# Substitutions in a minibinder against ribonuclease VapC

The target is the archaeal ribonuclease VapC.

Target sequence: MKGKESKLLDSSAWLSYFFGESKKIQAMVESEQLLYTSVISLFEIKRKFLREGIKDGSAALEFIKERSIVVELDEKIAEKAAAISVQKKLHAIDALIYATAIDSNAVLITGDRDFEGIDHAVVIK

Starting binder sequence: QSVIFELIEIIFALILQLRNLFKQLKKSDDEEERAEIQKKIEEVRAEMDVVWKALKEEKAKAQ

This is the structural model for those sequences.
Amino acid sequence: MKGKESKLLDSSAWLSYFFGESKKIQAMVESEQLLYTSVISLFEIKRKFLREGIKDGSAALEFIKERSIVVELDEKIAEKAAAISVQKKLHAIDALIYATAIDSNAVLITGDRDFEGIDHAVVIK
Amino acid sequence: QSVIFELIEIIFALILQLRNLFKQLKKSDDEEERAEIQKKIEEVRAEMDVVWKALKEEKAKAQ
Repeated sequence: MKGKESKLLDSSAWLSYFFGESKKIQAMVESEQLLYTSVISLFEIKRKFLREGIKDGSAALEFIKERSIVVELDEKIAEKAAAISVQKKLHAIDALIYATAIDSNAVLITGDRDFEGIDHAVVIK
Repeated sequence: QSVIFELIEIIFALILQLRNLFKQLKKSDDEEERAEIQKKIEEVRAEMDVVWKALKEEKAKAQ
């Protein structure tokens, strides 16, 4: 049972999958295990594509929505994130994503080294 | 527009193929059919790796 923990992939993890940068993330996405995504990661990916002049990033967003459960940002997550941001000294967006993972009983999968050493977060290069 | 944007469009077309294959896998109960779908997924991933390498080379030229 231990090996069936749910995972939440942030935007850096999803981008790593799309661009073939991690075998570990590829294995997670291409398995049948339950994955979560914060709605905030959809925002981050869309914004990145717009800033880079990528005209049609909708394929990537549709893939994420089909492959994972997108978790909405609600009052419960927002208030948890505020406490987490202060306690763990995380930037606002990072704290919101982390709080989403905790609320979903999922391990955060990220390429962001700001999460090094933080419980329930796995940093993958 | 450049070759770079064309390569990114190819990556996204391949992502849509993966989306369809994952939908097929989710609906399939047959082990042999699931294995065939997984093989197609790996083939699409291999194509994406080729395109990704080409994209990296084109970005290096643009410098």

All structures and outcomes here are computed predictions, with nothing measured.

## Trial 1: I15E+L55Q

Following I15E+L55Q, predicted binding to the target is reduced. Binder Ile15 in helix 1 and Leu55 in helix 2 both trade a hydrophobic side chain for a polar one. Neither design docks convincingly, so contacts cannot explain the loss. The starting design remains the template, the best design so far and the basis for further substitutions.

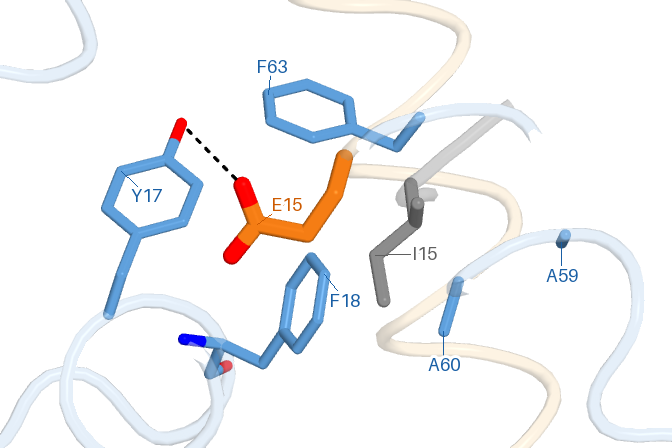
I15E beside target Phe18, Ala59 and Phe63, with the old side chain in gray, the new one in orange and target residues in blue. Dashes in these pictures mark polar contacts in a single prediction; some don't hold up in repeat predictions, and the text doesn't count them.

## Trial 2: R34K+R45F

The R34K+R45F mutant shows diminished binding in the prediction. In binder helix 2, position 34 keeps its positive charge, while position 45 exchanges its charge for an aromatic ring. With no reliable placement before or after, the cause is unclear. Neither substitution is kept.

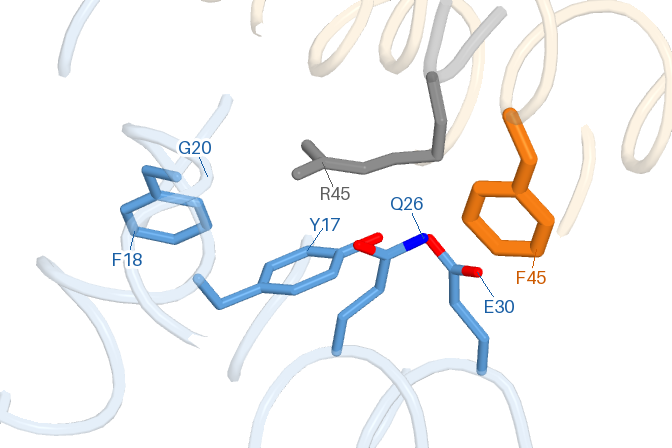
R45F with target Tyr17, Gln26 and Glu30.

## Trial 3: I11Y

In the I11Y variant, the modelled interaction is weakened. A branched aliphatic side chain in binder helix 1 becomes a larger ring bearing a hydroxyl. The docking is too uncertain to show what either touches, and Ile11 stays.

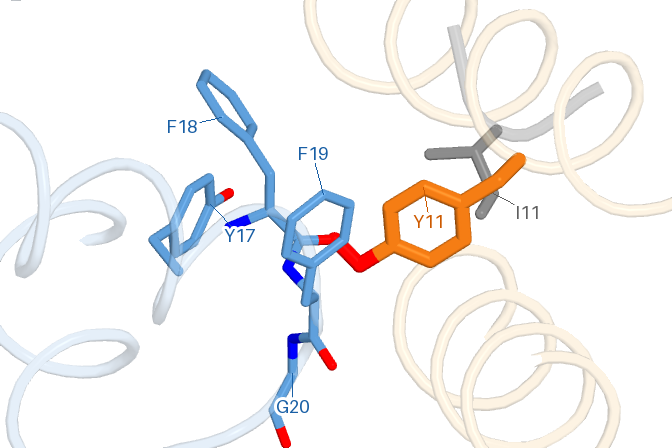
I11Y with target Tyr17, Phe18 and Phe19.

## Trial 4: F12Y

In this model, F12Y appears to leave the binder worse at binding the target. The substitution adds only a hydroxyl to a ring in helix 1, but there is no trustworthy complex in which to interpret it. The template keeps Phe12.

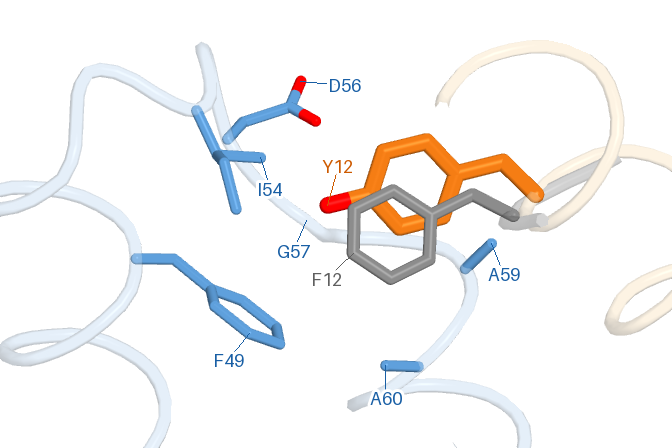
F12Y with target Phe49, Ile54, Asp56 and Ala60.

## Trial 5: I8N

For I8N, the prediction is reduced binding. Asparagine makes this site in binder helix 1 polar and is generally less favorable in helices. Either could matter, though the unresolved docking offers no evidence. The substitution is dropped.

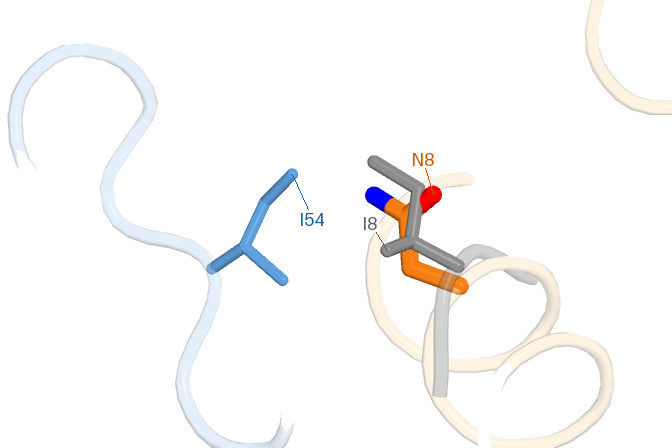
I8N with target Ile54.

## Trial 6: I15Q

Following I15Q, predicted binding is essentially unaltered. Binder position 15 takes a neutral amide, and placement on the target remains uncertain. This does not prove that charge caused the loss in trial 1, where Leu55 also changed. The template retains Ile15.

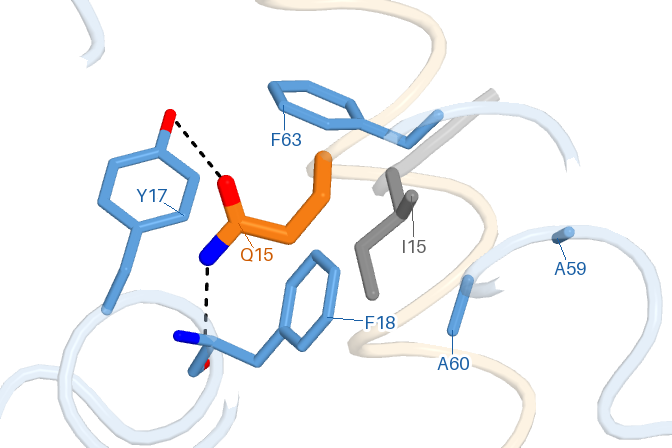
I15Q with target Phe18, Ala59 and Phe63.

## Trial 7: W52Q

The W52Q mutant shows greatly enhanced predicted binding. The binder now settles into a well-defined position. Its Gln52, in helix 2, hydrogen-bonds to the backbone of target Tyr17 and Phe18 and lies against target Phe19 and Gly20.

Here a target helix gives way to a loop, an arrangement that often leaves backbone groups needing partners. A slim, flexible amide can plausibly reach them where a bulky indole cannot. This variant becomes the template.

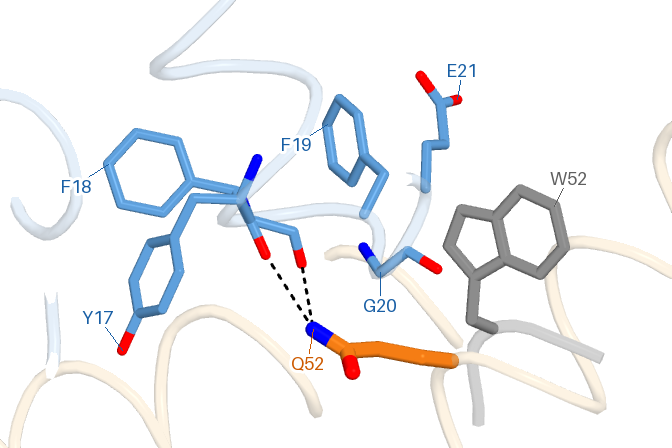
W52Q with target Tyr17, Phe18, Phe19 and Gly20.

## Trial 8: R34F

In the R34F variant, the computed interaction is weakened. Binder Arg34 in helix 2 forms a salt bridge with Glu32 in a target loop, whereas phenylalanine finds no lasting contact. Losing the charge pair is the likely cost, and Arg34 stays.

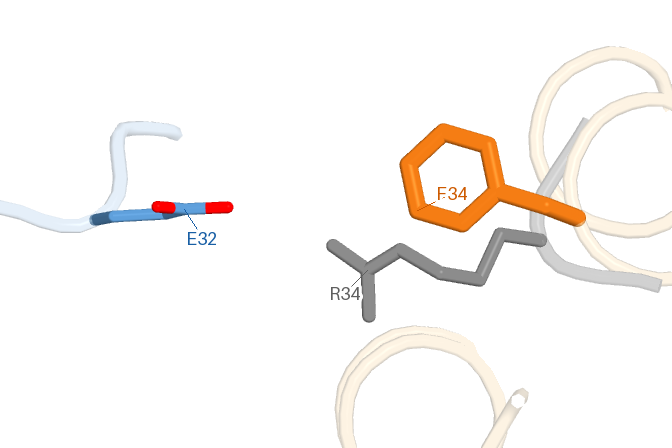
R34F with target Glu32.

## Trial 9: F12Y

Modelled on the current template, F12Y appears to leave the binder far worse at binding. Binder Phe12 nestles among target Phe19, Phe49, Ile54, Asp56, Gly57, Ala59 and Ala60. Tyrosine keeps target Phe49, Ile54 and Ala60 and adds Phe18, but loses the rest. The salt bridge from binder Asp49 to target Lys23 also disappears.

A buried hydroxyl needs room and a hydrogen-bond partner, and this largely hydrophobic pocket probably provides neither. Phe12 is retained.

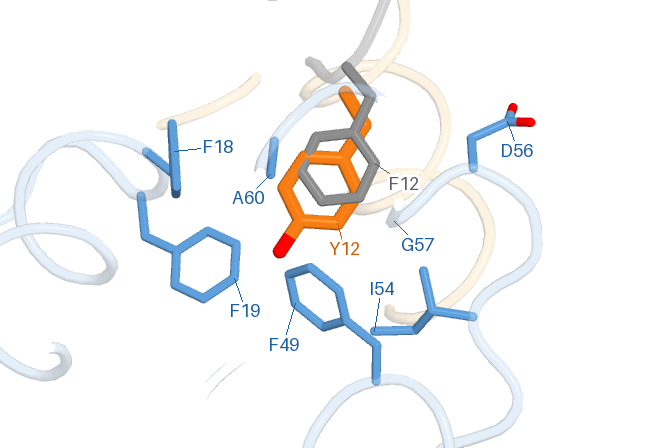
F12Y with target Phe18, Phe19, Phe49, Ile54 and Ala60.

## Trial 10: E9S+K23R

For E9S+K23R, the prediction is enhanced binding. Both sites lie in binder helix 1. Glu9 has no stable partner, while Ser9 hydrogen-bonds to target Asp56. Binder Lys23 only grazes target Glu66, while Arg23 rests against it and forms a salt bridge. Binder Phe12 also gains target Phe18 and loses Ile54.

Serine may relieve repulsion between acidic side chains, and arginine may reach its partner more easily, but their contributions cannot be separated. Both enter the template.

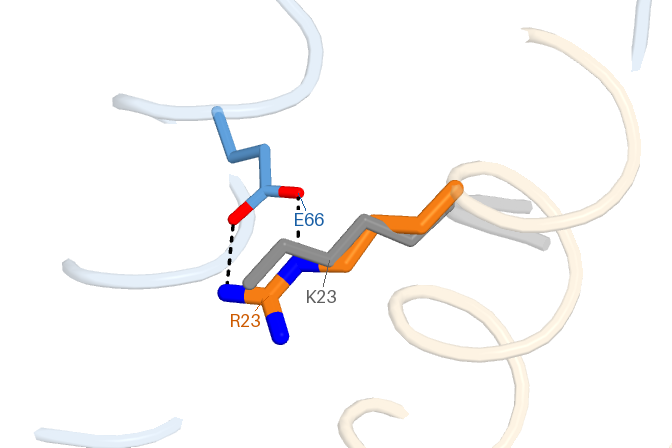
K23R with target Glu66.

## Trial 11: S9H+R45L

Following S9H+R45L, predicted binding is sharply reduced. Binder His9 loses serine's hydrogen bond to target Asp56. Binder Arg45 lies along target Gln26, hydrogen-bonds to it and forms a salt bridge with target Glu30, and leucine replaces none of this.

The binder also shifts, separating its Ile8 from target Phe19 and its Phe12 from target Phe18 and Asp56. The lost polar links may have helped seat these hydrophobic residues. The template is unchanged.

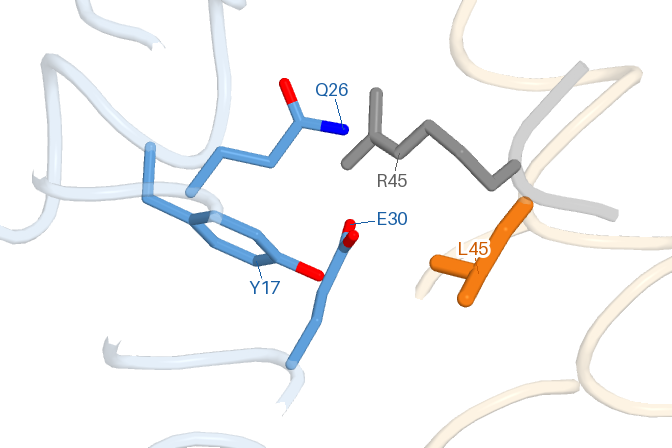
R45L with target Tyr17, Gln26 and Glu30.

## Trial 12: S9P+R45K

The S9P+R45K mutant has greatly diminished binding in the model. Binder Pro9 only brushes target Asp56, and proline may also distort helix 1. Binder Lys45 preserves the salt bridge to target Glu30 but gives up target Gln26. Elsewhere, binder Phe12 loses target Phe18 and Ala59, and binder Arg19 loses target Phe63.

Keeping the charge at position 45 does not rescue this pair, although proline alone could be responsible. Neither is carried forward.

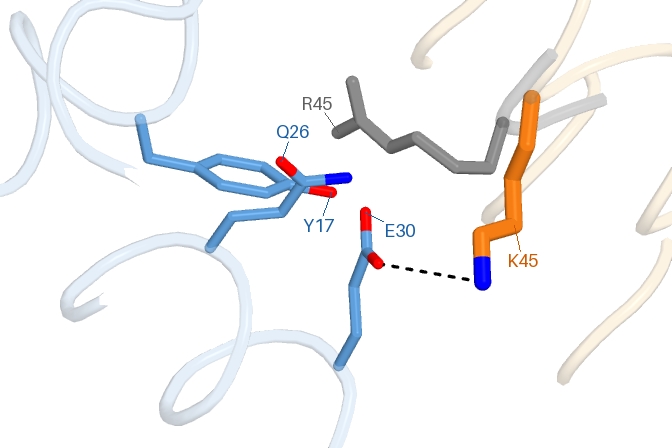
R45K with target Tyr17, Gln26 and Glu30.

## Trial 13: I8L+R45N

In the I8L+R45N variant, the predicted interaction is much weaker. Binder Ile8 sits against target Phe19 and Ile54, while Leu8 has no consistent contact. Binder Asn45 leaves target Gln26 and Glu30 for Asp56 and Ala59, hydrogen-bonding to their backbone and to the Asp56 side chain.

These new bonds belong to a different docking arrangement, with position 45 at a patch that helix 1 occupies in the template. New hydrogen bonds therefore need not mean a better interface. The pair is discarded.

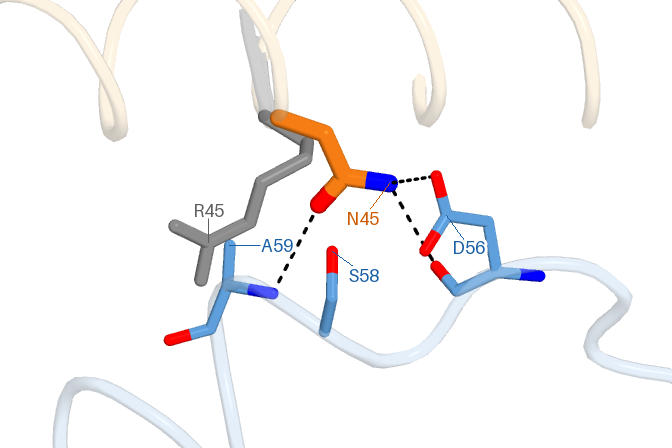
R45N with target Asp56, Ser58 and Ala59, with the old binder superimposed on the new arrangement.

## Trial 14: I8M+I11M

In this model, I8M+I11M appears to leave the binder much worse at binding. Binder Met8 still meets target Phe19 and Ile54. Position 11 stays marginal, with isoleucine skimming target Phe18 and Phe19 and methionine only Phe18.

The clearer losses lie elsewhere: binder Phe12 parts from target Phe18, binder Ile15 from target Tyr17, and binder Asp49 from target Lys23. Flexible methionines may seat helix 1 less firmly, but the local contacts do not explain so large a drop. Both isoleucines stay.

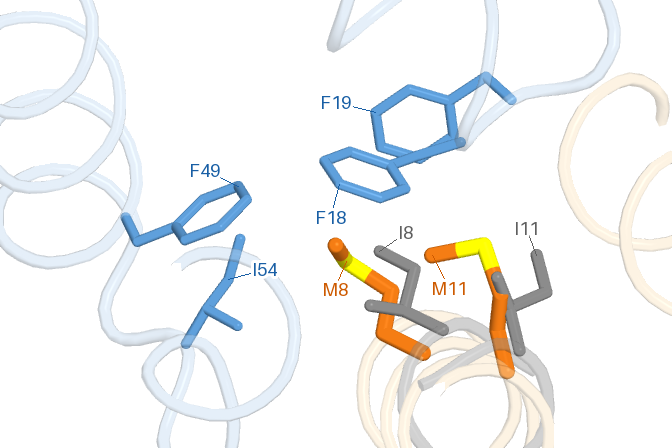
I8M+I11M with target Phe18, Phe19, Phe49 and Ile54.

## Trial 15: Q38W

For Q38W, the prediction is stronger binding. Binder Gln38 in helix 2 makes no persistent contact, whereas Trp38 covers the target loop at Glu30, Ser31 and Glu32. A broad ring can rest on backbone and side-chain carbons even where the residues are polar.

In helix 1, binder Phe12, Leu18 and Phe22 gain target Ile54, Phe63 and Arg67, respectively, while binder Ile15 loses target Tyr17. The benefit may thus be partly indirect. Trp38 joins the template.

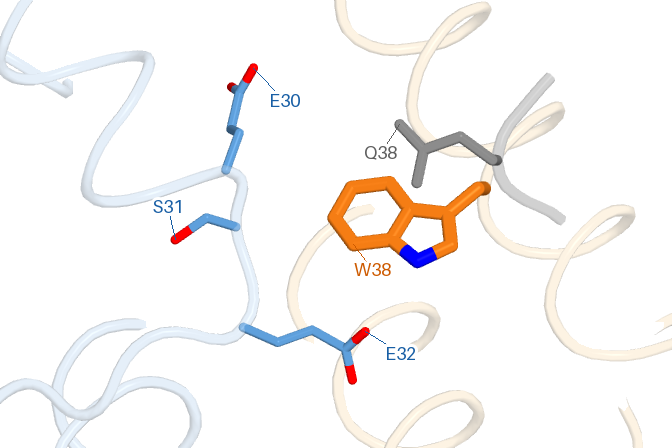
Q38W with target Glu30, Ser31 and Glu32.

## Trial 16: W38Y

Following W38Y, predicted binding is reduced. Binder Tyr38 hydrogen-bonds to target Glu32 but no longer covers the loop. Binder Ile15 regains target Tyr17, yet binder Phe12 and Leu18 lose target Ile54 and Phe63, and the salt bridge from binder Arg19 to target Glu62 breaks. Broad surface contact seems more valuable here than the hydrogen bond, and Trp38 stays.

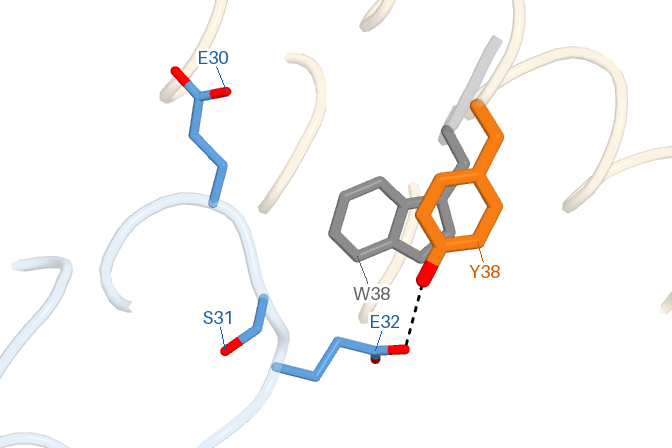
W38Y with target Glu30, Ser31 and Glu32.

## What the target wants from a binder

The best design carries E9S+K23R+Q38W+W52Q. It has a confidently modelled interface and is predicted to bind far better than the starting design.

Final binder sequence: QSVIFELISIIFALILQLRNLFRQLKKSDDEEERAEIWKKIEEVRAEMDVVQKALKEEKAKAQ

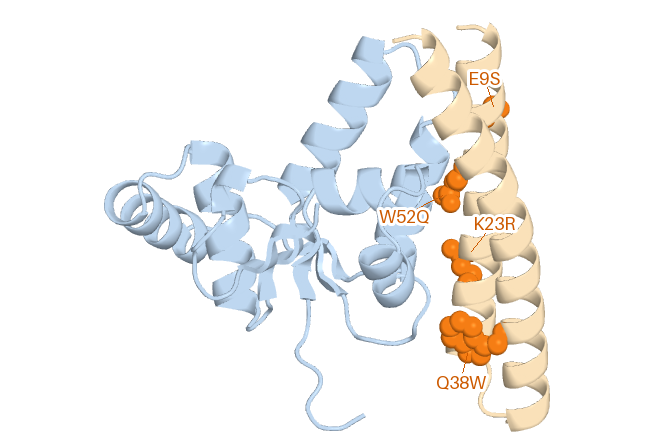
The final complex, with the target in pale blue, the binder in pale orange and side chains that differ from the start as orange spheres.

On binder helix 1, the predictions favor hydrophobic side chains. Phe12 fills the pocket around target Phe19, Phe49 and Ile54, with Ile8 beside it, while binder Ile15, Leu18 and Phe22 gather around target Phe63. On helix 2, they favor glutamine at position 52 to bond with the target backbone, the largest gain seen, and tryptophan at position 38 to cover the loop from target Glu30 to Glu32.

The favored design also complements the target's charges. Binder Arg19, Arg34 and Arg45 pair with target Glu62, Glu32 and Glu30, binder Arg23 and Lys26 with target Glu66, and binder Asp49 with target Lys23. Binder Ser9 offers a small hydrogen-bond donor to target Asp56. Support for Ser9, Arg23 and Arg45 is less direct, since none is tested alone.

The predictions argue against adding a hydroxyl to binder Phe12, replacing Arg34 with a hydrophobic ring, shrinking Trp38 to tyrosine or leaving tryptophan at position 52. Every tested variant that replaces binder Ile8 or Arg45 also fares worse, so both are best kept.